# Reshaping a nanobody against a Gordonia Ltp-like domain

The target is a putative host cell surface-exposed lipoprotein from Gordonia mangrovi, an Ltp-like HTH region domain-containing protein, possibly shown here as a single domain.

Target sequence: MMGMSKQGLIRQLSSDAGDGFSVKDATVAVNHIEQQGDVDWNAEAVEAGQAYLDMMGMSRSGLIQQLTSDAGDQFTLEQATYAADQLGV

Starting nanobody: QVKLEESGGGLVQAGGSLRLSCAASGSTDNILTMGWFRQAPGKEREFVADINLVFDRTYYADSVKGRFTIYRDNYKNTVYLQMNSLKPEDTAVYYCNAKIAHFDEEYWGQGTQVTVSS

The two are predicted to dock like this:
Amino acid sequence: MMGMSKQGLIRQLSSDAGDGFSVKDATVAVNHIEQQGDVDWNAEAVEAGQAYLDMMGMSRSGLIQQLTSDAGDQFTLEQATYAADQLGV
Amino acid sequence: QVKLEESGGGLVQAGGSLRLSCAASGSTDNILTMGWFRQAPGKEREFVADINLVFDRTYYADSVKGRFTIYRDNYKNTVYLQMNSLKPEDTAVYYCNAKIAHFDEEYWGQGTQVTVSS
């Protein structure tokens, strides 16, 4: 999912210009993908964190803040912490 | 230091269109997100749209979906807000916002007035 959190995917599906899904419908769809085991949110957090580090330098706290931001990526703190650990920051 | 310069505001009739521009200058290497907020007289500032410059993902407030489009140039230093089908309730000062790698650093433009007459 190109470094996208569960809540980020819900937001993207429900926020698309034009004929986007409702939040309720987007949540149902994403829950289905999650229950099927088709996504690993920790791996997505690592992918997103790596993209930010490749683009610019970040401290551990800065990376975690960006990954958990309500207005941005919306990973859980656990997922963001996992990503920071795996990326060596 | 990031400096944001908005342009493109003005007076337009309901149903009309405007395109706002926001040019970023200075230390722009660490800008993660650029976007637009607006504030009408007597109201709190509200989110309109933004674009994540790492992933090119866009987000819109429900009130502008399908009417406004945010996009950027190839150099990631300028973002645009195409505003179509404007309504009197879109009347506000529109502020450009940039968020930096450390999330507690934000920059704001001085704002540009958009007035939509009925």

The site is largely helical. The binder's CDR1 and CDR2 meet a mostly hydrophobic patch around target Tyr52, and CDR3 reaches target Met56, Met58 and Gln65. CDR2 and the neighbouring framework also touch target Met2, Met4 and the helix from Arg11 to Ser15. Numbering is sequential, without an antibody scheme.

All structures and outcomes here are computed, not measured, and real binding may differ. Each variant is compared with the parent, the best design so far.

## R57I

Binder Arg57 hydrogen-bonds to the backbone of target Met2 and rests on Met4. What does isoleucine do here?

Result: The predicted effect is negative, and no reliable pose emerges. Isoleucine cannot donate that side-chain hydrogen bond, which may explain the loss.

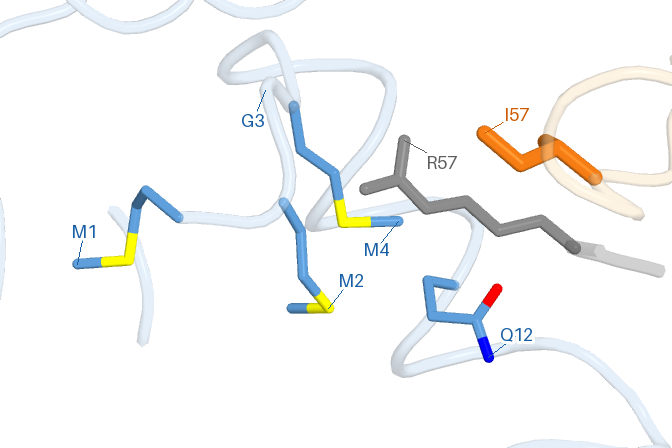
R57I near target Met2, Met4 and Gln12, with the old side chain gray, the new one orange and target residues blue. The close-ups each come from a single predicted structure, whose polar contacts are dashed; the discussion ignores those that don't recur across predictions.

## F55V/D104E

Binder Phe55 lies against target Ala48, Ala51 and Tyr52, while Asp104 grazes target Gln65. How do a smaller hydrophobe and a longer acid fare?

Result: The predicted effect is negative, with the binder's placement uncertain. Valine may underfill the patch, though either change could be responsible.

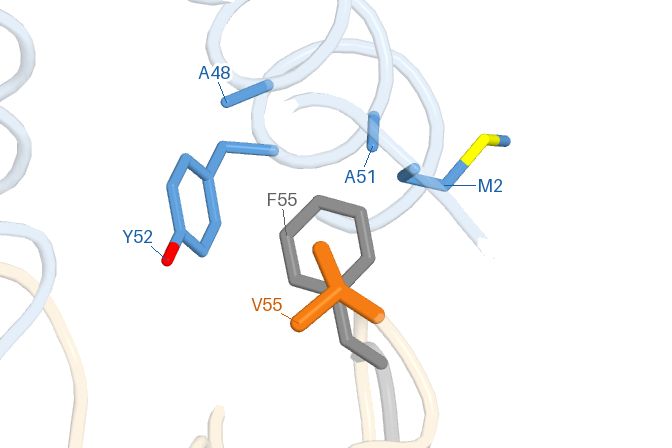
F55V beside target Ala48, Ala51 and Tyr52.

## F55W/F103G

Binder Phe55 covers the same patch, and Phe103 leans on target Gln65. What if the first ring grows and the second disappears?

Result: This pair also has a negative predicted effect and no dependable pose. Tryptophan might crowd the patch, or glycine might loosen CDR3.

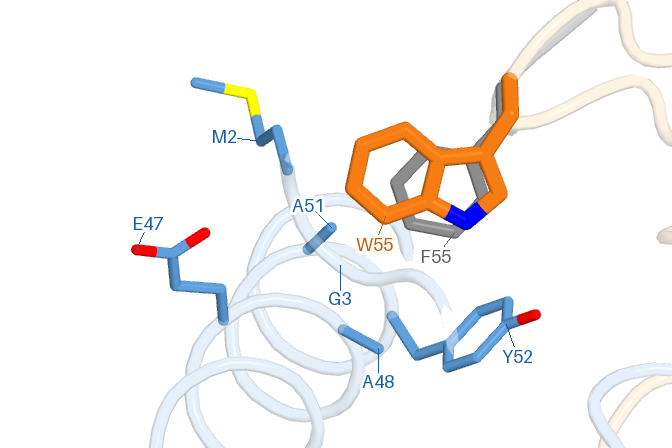
F55W beside target Ala48, Ala51 and Tyr52.

## Y59E

Binder Tyr59 sits against target Arg11, Gln12 and Ser15. How does an acid fare there?

Result: The predicted effect is negative, leaving the pose unresolved. Although Arg11 offers an opposite charge, the position probably needs nonpolar packing more.

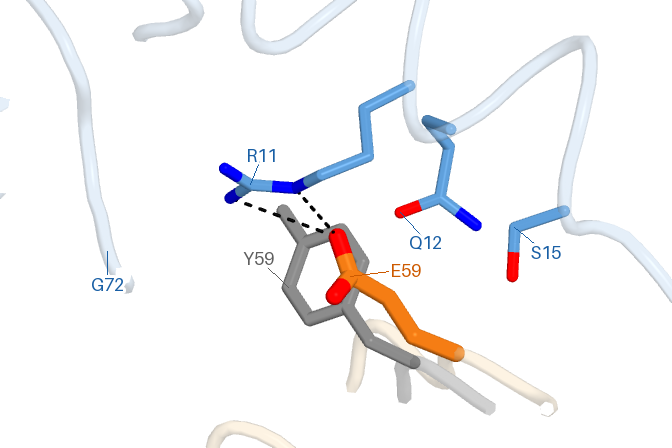
Y59E near target Arg11, Gln12 and Ser15.

## L32I/Y59L

Binder Leu32 contacts target Tyr52, Met56, Met58 and Gln66, and Tyr59 contacts Arg11, Gln12 and Ser15. What happens with isoleucine and leucine, respectively?

Result: The predicted effect is positive, and this variant becomes the parent. Ile32 keeps its partners except Met58, and Leu59 retains Arg11 and Gln12. Both may fit more comfortably, but neither change can be credited alone.

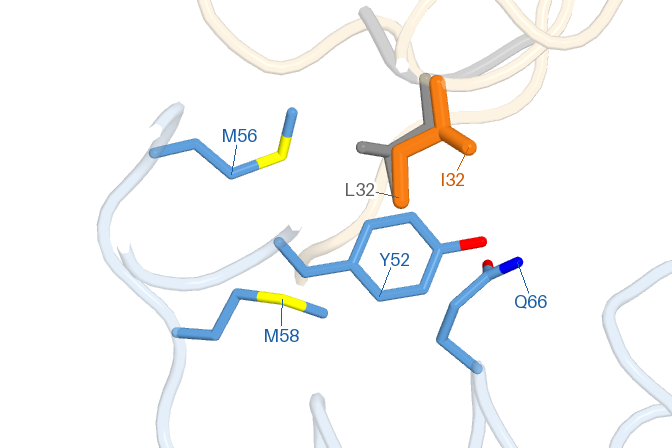
L32I among target Tyr52, Met56, Met58 and Gln66.

## R57H/A101Y

Binder Arg57 now touches target Gln12 as well as Met2 and Met4, and Ala101 touches target Met58. How do rings at both positions perform?

Result: Together they have a negative predicted effect. Tyr101 adds contacts with target Met56 and Gly62 and a hydrogen bond to the Ser59 backbone. However, His57 keeps only Met4, and binder Leu59 loses Gln12. The missing Met2 hydrogen bond may outweigh the gains.

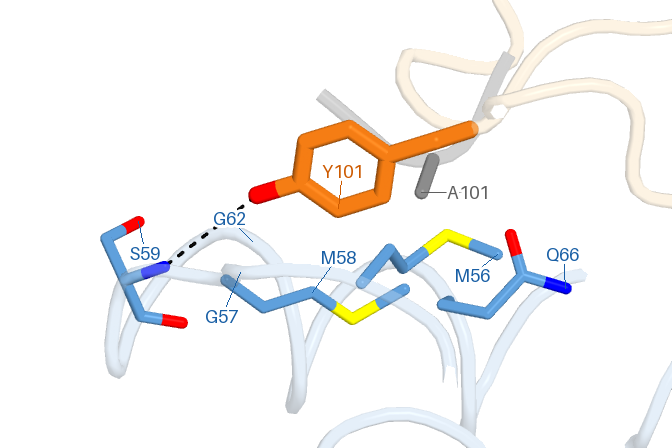
A101Y near target Met56, Met58, Ser59 and Gly62.

## R57M

Binder Arg57 hydrogen-bonds to target Met2 and packs against Met4 and Gln12. What about methionine, also long but uncharged?

Result: The predicted effect is strongly negative, with no trustworthy pose. Length alone seems insufficient without arginine's charged, hydrogen-bonding tip.

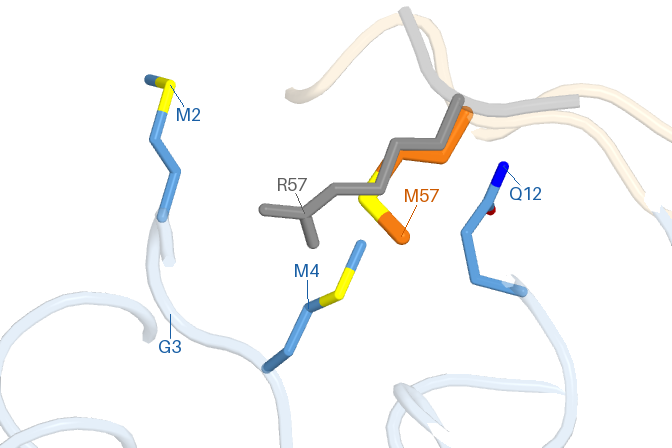
R57M near target Met2, Met4 and Gln12.

## F103P

In this parent, binder Phe103 only brushes target Gln65. What does proline do to CDR3?

Result: A positive predicted effect carries the change forward. Pro103 has no consistent target contact, so the benefit may come from restricting the loop's backbone.

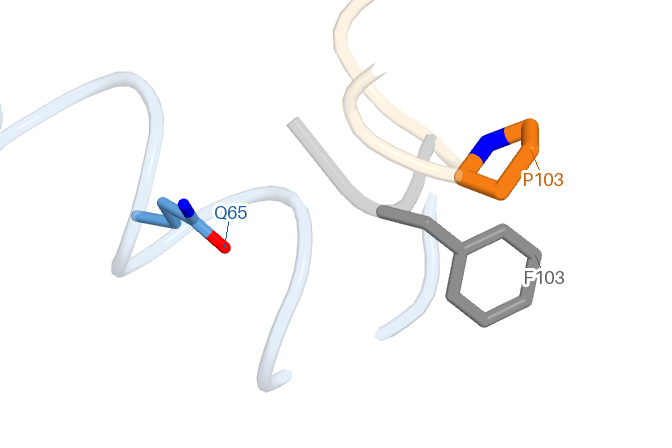
F103P near target Gln65.

## I100T

Binder Ile100 makes no lasting contact with the target. What follows from a smaller, polar threonine?

Result: The predicted effect is positive, and the change is kept. Thr100 also stays off the target, but binder Ala101 gains target Met56, Pro103 reaches Ser61, and the Asp104 backbone hydrogen-bonds to Gln65. CDR3 appears to settle into a better position.

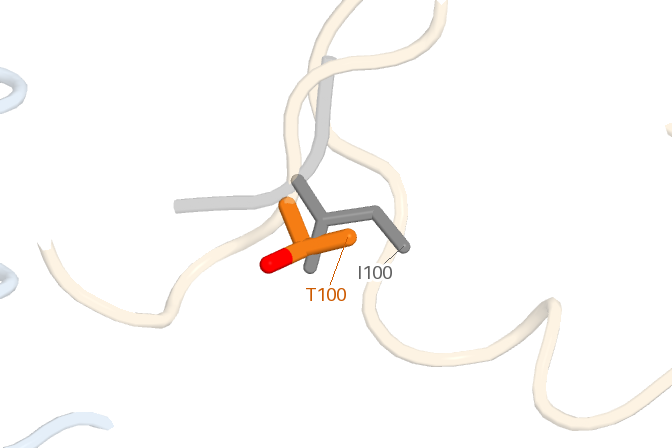
I100T, with no target residue near enough to draw.

## T33I/D104N

Binder Thr33 has no stable target contact, while Asp104 hydrogen-bonds to target Gln65 through backbone and side chain. How do isoleucine and a neutral amide compare?

Result: With a positive predicted effect, this variant becomes the parent. Ile33 skims target Gln66, Ala71 and Gly72, Asn104 preserves the Gln65 bonds, and binder Arg57 loses Gln12. Added hydrophobic surface or the removed charge could help, but the contacts do not settle which.

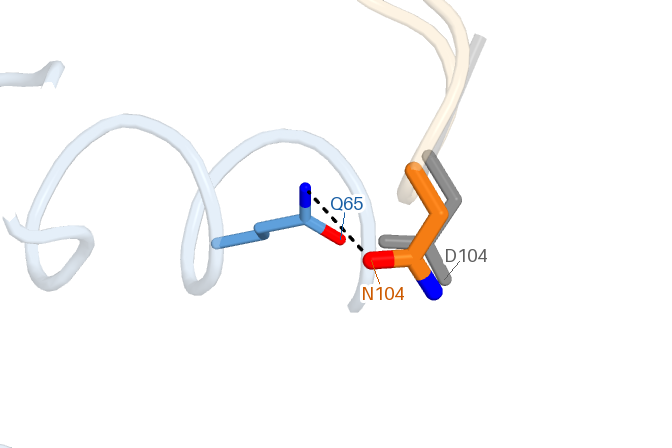
D104N beside target Gln65.

## P103V/N104T

Binder Pro103 rests on target Ser61 and Gly62, and Asn104 hydrogen-bonds to Gln65. What happens when both become beta-branched?

Result: The predicted effect is strongly negative. Val103 touches Ser61 and Gln65, but Thr104 disengages. Losing the hydrogen bonds, proline's rigidity or both is the likely cost.

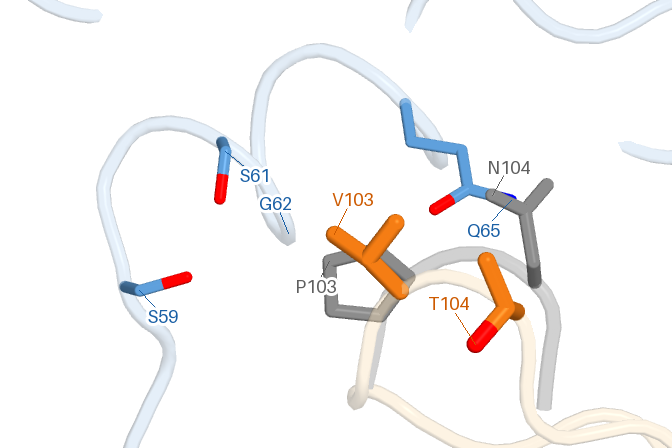
P103V/N104T near target Ser61, Gly62 and Gln65.

## I31L/K99H

Binder Ile31 grazes target Met56, and Lys99 lies against target Ala71. How do leucine and histidine fare?

Result: A large negative effect is predicted, although both residues keep those contacts. Binder His102 gains target Met58 and Ser59, and Asn104 packs against Gln65, while Ala101 loses Met56 and Pro103 loses Ser61 and Gly62. This suggests an unfavorable shift of CDR3.

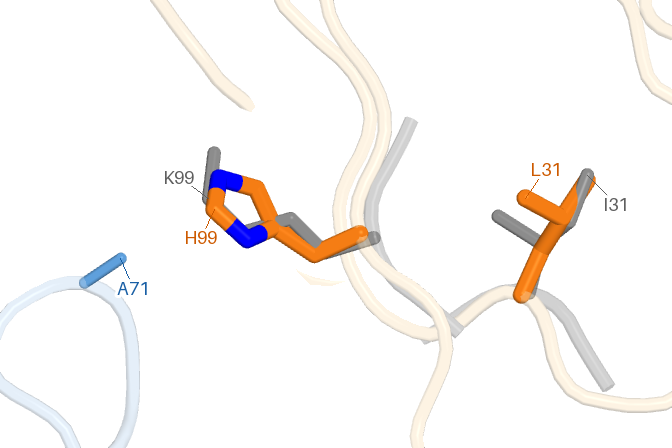
I31L/K99H, with target Ala71 drawn.

## V54E/N104S

Binder Val54 nestles against target Ala51, Tyr52 and Met55, and Asn104 bonds to Gln65. What do glutamate and serine do?

Result: The predicted effect is sharply negative, and the binder adopts a different pose. Glu54 hydrogen-bonds to target Ser61, while Ser104 touches Leu77 and bonds to Thr81. A charge probably suits the hydrophobic patch poorly, though the Gln65 bonds vanish too.

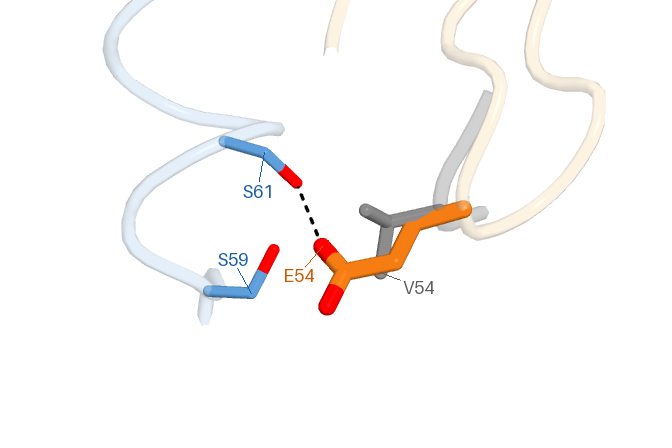
V54E near target Ser59 and Ser61, with the parent overlaid on the variant's pose.

## N30L/F55N

Binder Asn30 lightly touches target Met56 and Gly57, while Phe55 covers Ala48, Ala51 and Tyr52. What if the first turns nonpolar and the second polar?

Result: The predicted effect is strongly negative. Leu30 packs against Met56, but Asn55 only skims Tyr52. Uncovering the hydrophobic patch probably costs more than leucine adds.

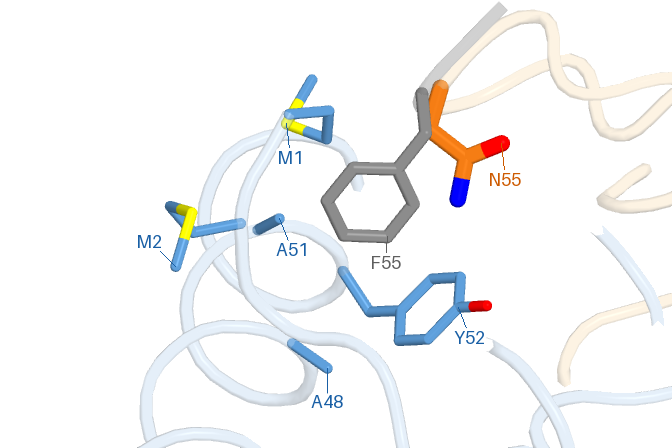
F55N beside target Ala48, Ala51 and Tyr52.

## I33V/N104T

Binder Ile33 brushes target Gln66, Ala71 and Gly72, and Asn104 bonds to Gln65. How do valine and threonine perform?

Result: The prediction shows a large negative effect. Val33 loses contact, and Thr104 merely grazes Gln65. Binder Ile32 trades target Met56 and Met58 for Met55, and Asn52 loses its bond to target Tyr52. Binder His102 gains Gly57 and Met58, apparently too little compensation.

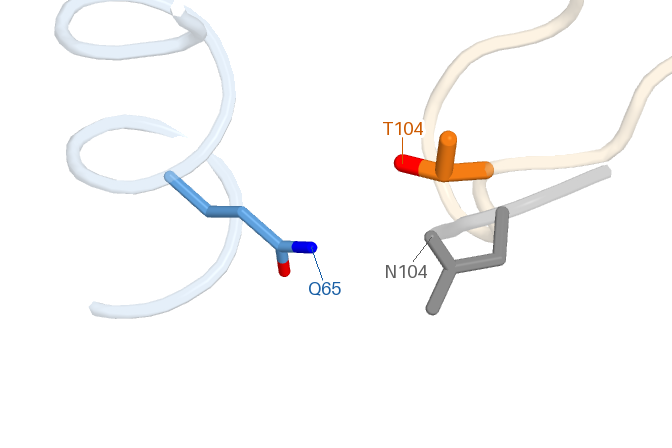
N104T near target Gln65, with the parent overlaid on the variant's pose.

## F55V/R57G

Binder Phe55 covers target Ala48, Ala51 and Tyr52, and Arg57 engages Met2 and Met4. What if both shrink?

Result: The predicted effect is heavily negative, and no convincing pose is found. Removing the ring and the hydrogen-bonding arm together plausibly leaves CDR2 poorly anchored.

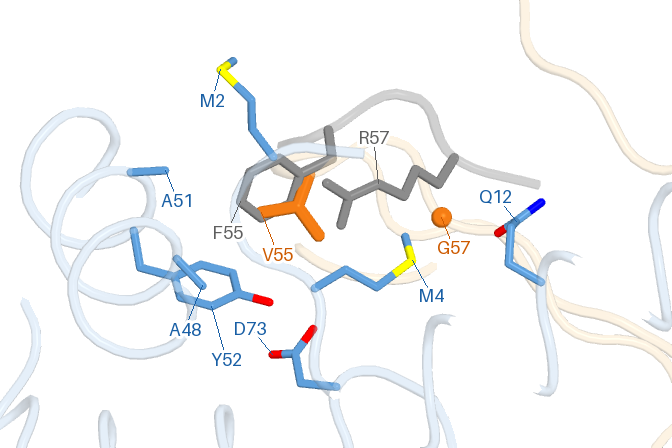
F55V/R57G near target Met2, Met4, Ala48, Ala51 and Tyr52.

## N52L

Binder Asn52 hydrogen-bonds to target Tyr52. What does leucine, similar in size, do in its place?

Result: This change alone has a strongly negative predicted effect, with no secure placement. Leucine cannot form that bond, so a polar partner for the tyrosine appears important.

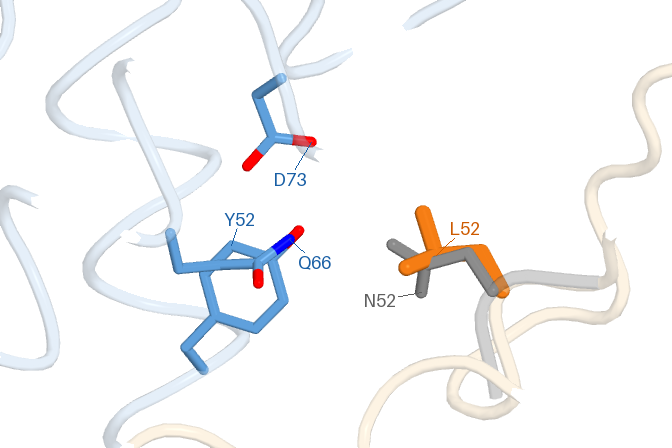
N52L near target Tyr52, Gln66 and Asp73, with the variant overlaid on the parent's pose.

## A101G/N104L

Binder Ala101 touches target Met56 and Met58, and Asn104 bonds to Gln65. How do glycine and leucine compare?

Result: Their predicted effect is strongly negative. Gly101 only grazes the methionines and Gln66, and Leu104 meets Gln65 without hydrogen bonding. Binder Ile32 loses Met58, and Pro103 leaves Ser61 and Gly62. Both changes may loosen CDR3's hold.

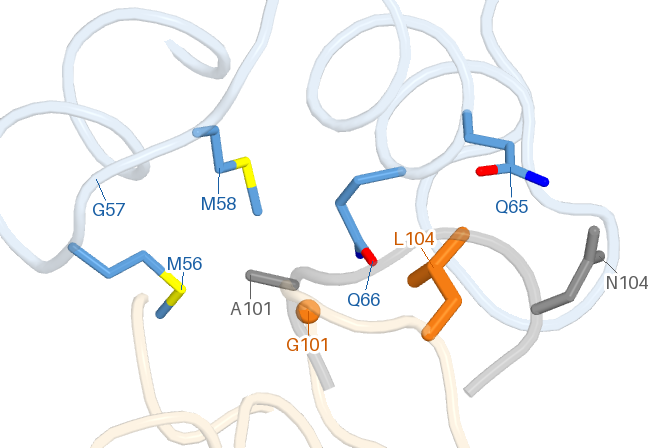
A101G/N104L near target Met56, Met58 and Gln65.

## The best design

The best design carries L32I/T33I/Y59L/I100T/F103P/D104N. It is predicted to be far better than the start, with a confidently modelled interface.

Final nanobody: QVKLEESGGGLVQAGGSLRLSCAASGSTDNIIIMGWFRQAPGKEREFVADINLVFDRTLYADSVKGRFTIYRDNYKNTVYLQMNSLKPEDTAVYYCNAKTAHPNEEYWGQGTQVTVSS

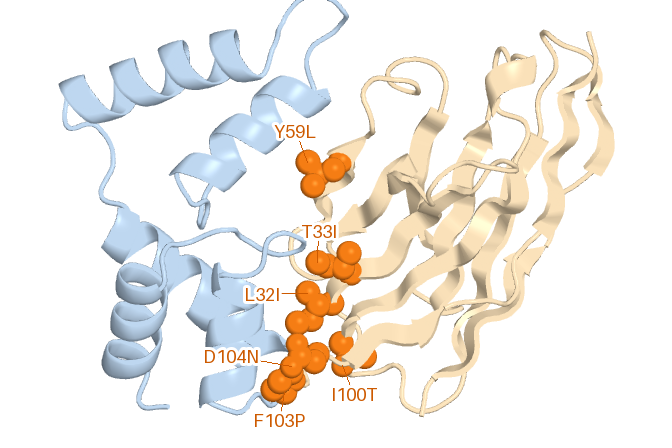
The final complex, with the target pale blue, the binder pale orange and side chains that differ from the start as orange spheres.

## What does this target want from a binder?

The predictions favor hydrophobic cover around target Tyr52 and Met55 to Met58, supplied by binder Ile32, Val54, Phe55 and Ala101. They also favor specific polar partners: binder Asn52 for target Tyr52, Arg57 for the Met2 backbone, and Asn104, or the earlier aspartate, for Gln65.

Binder Leu59 gives nonpolar packing against target Arg11 and Gln12, while Thr58, Tyr60 and Lys65 hydrogen-bond along the stretch from Gln12 to Ala17. In CDR3, Thr100 and Pro103 seem to help mainly by shaping the loop.

The predictions disfavor replacing binder Arg57, making position 52 nonpolar or putting an acid at 59. Replacing Phe55, charging position 54 and losing the Gln65 hydrogen bonds also look costly, although that evidence comes only from paired changes. New contacts elsewhere do not appear to make up for losing these anchors.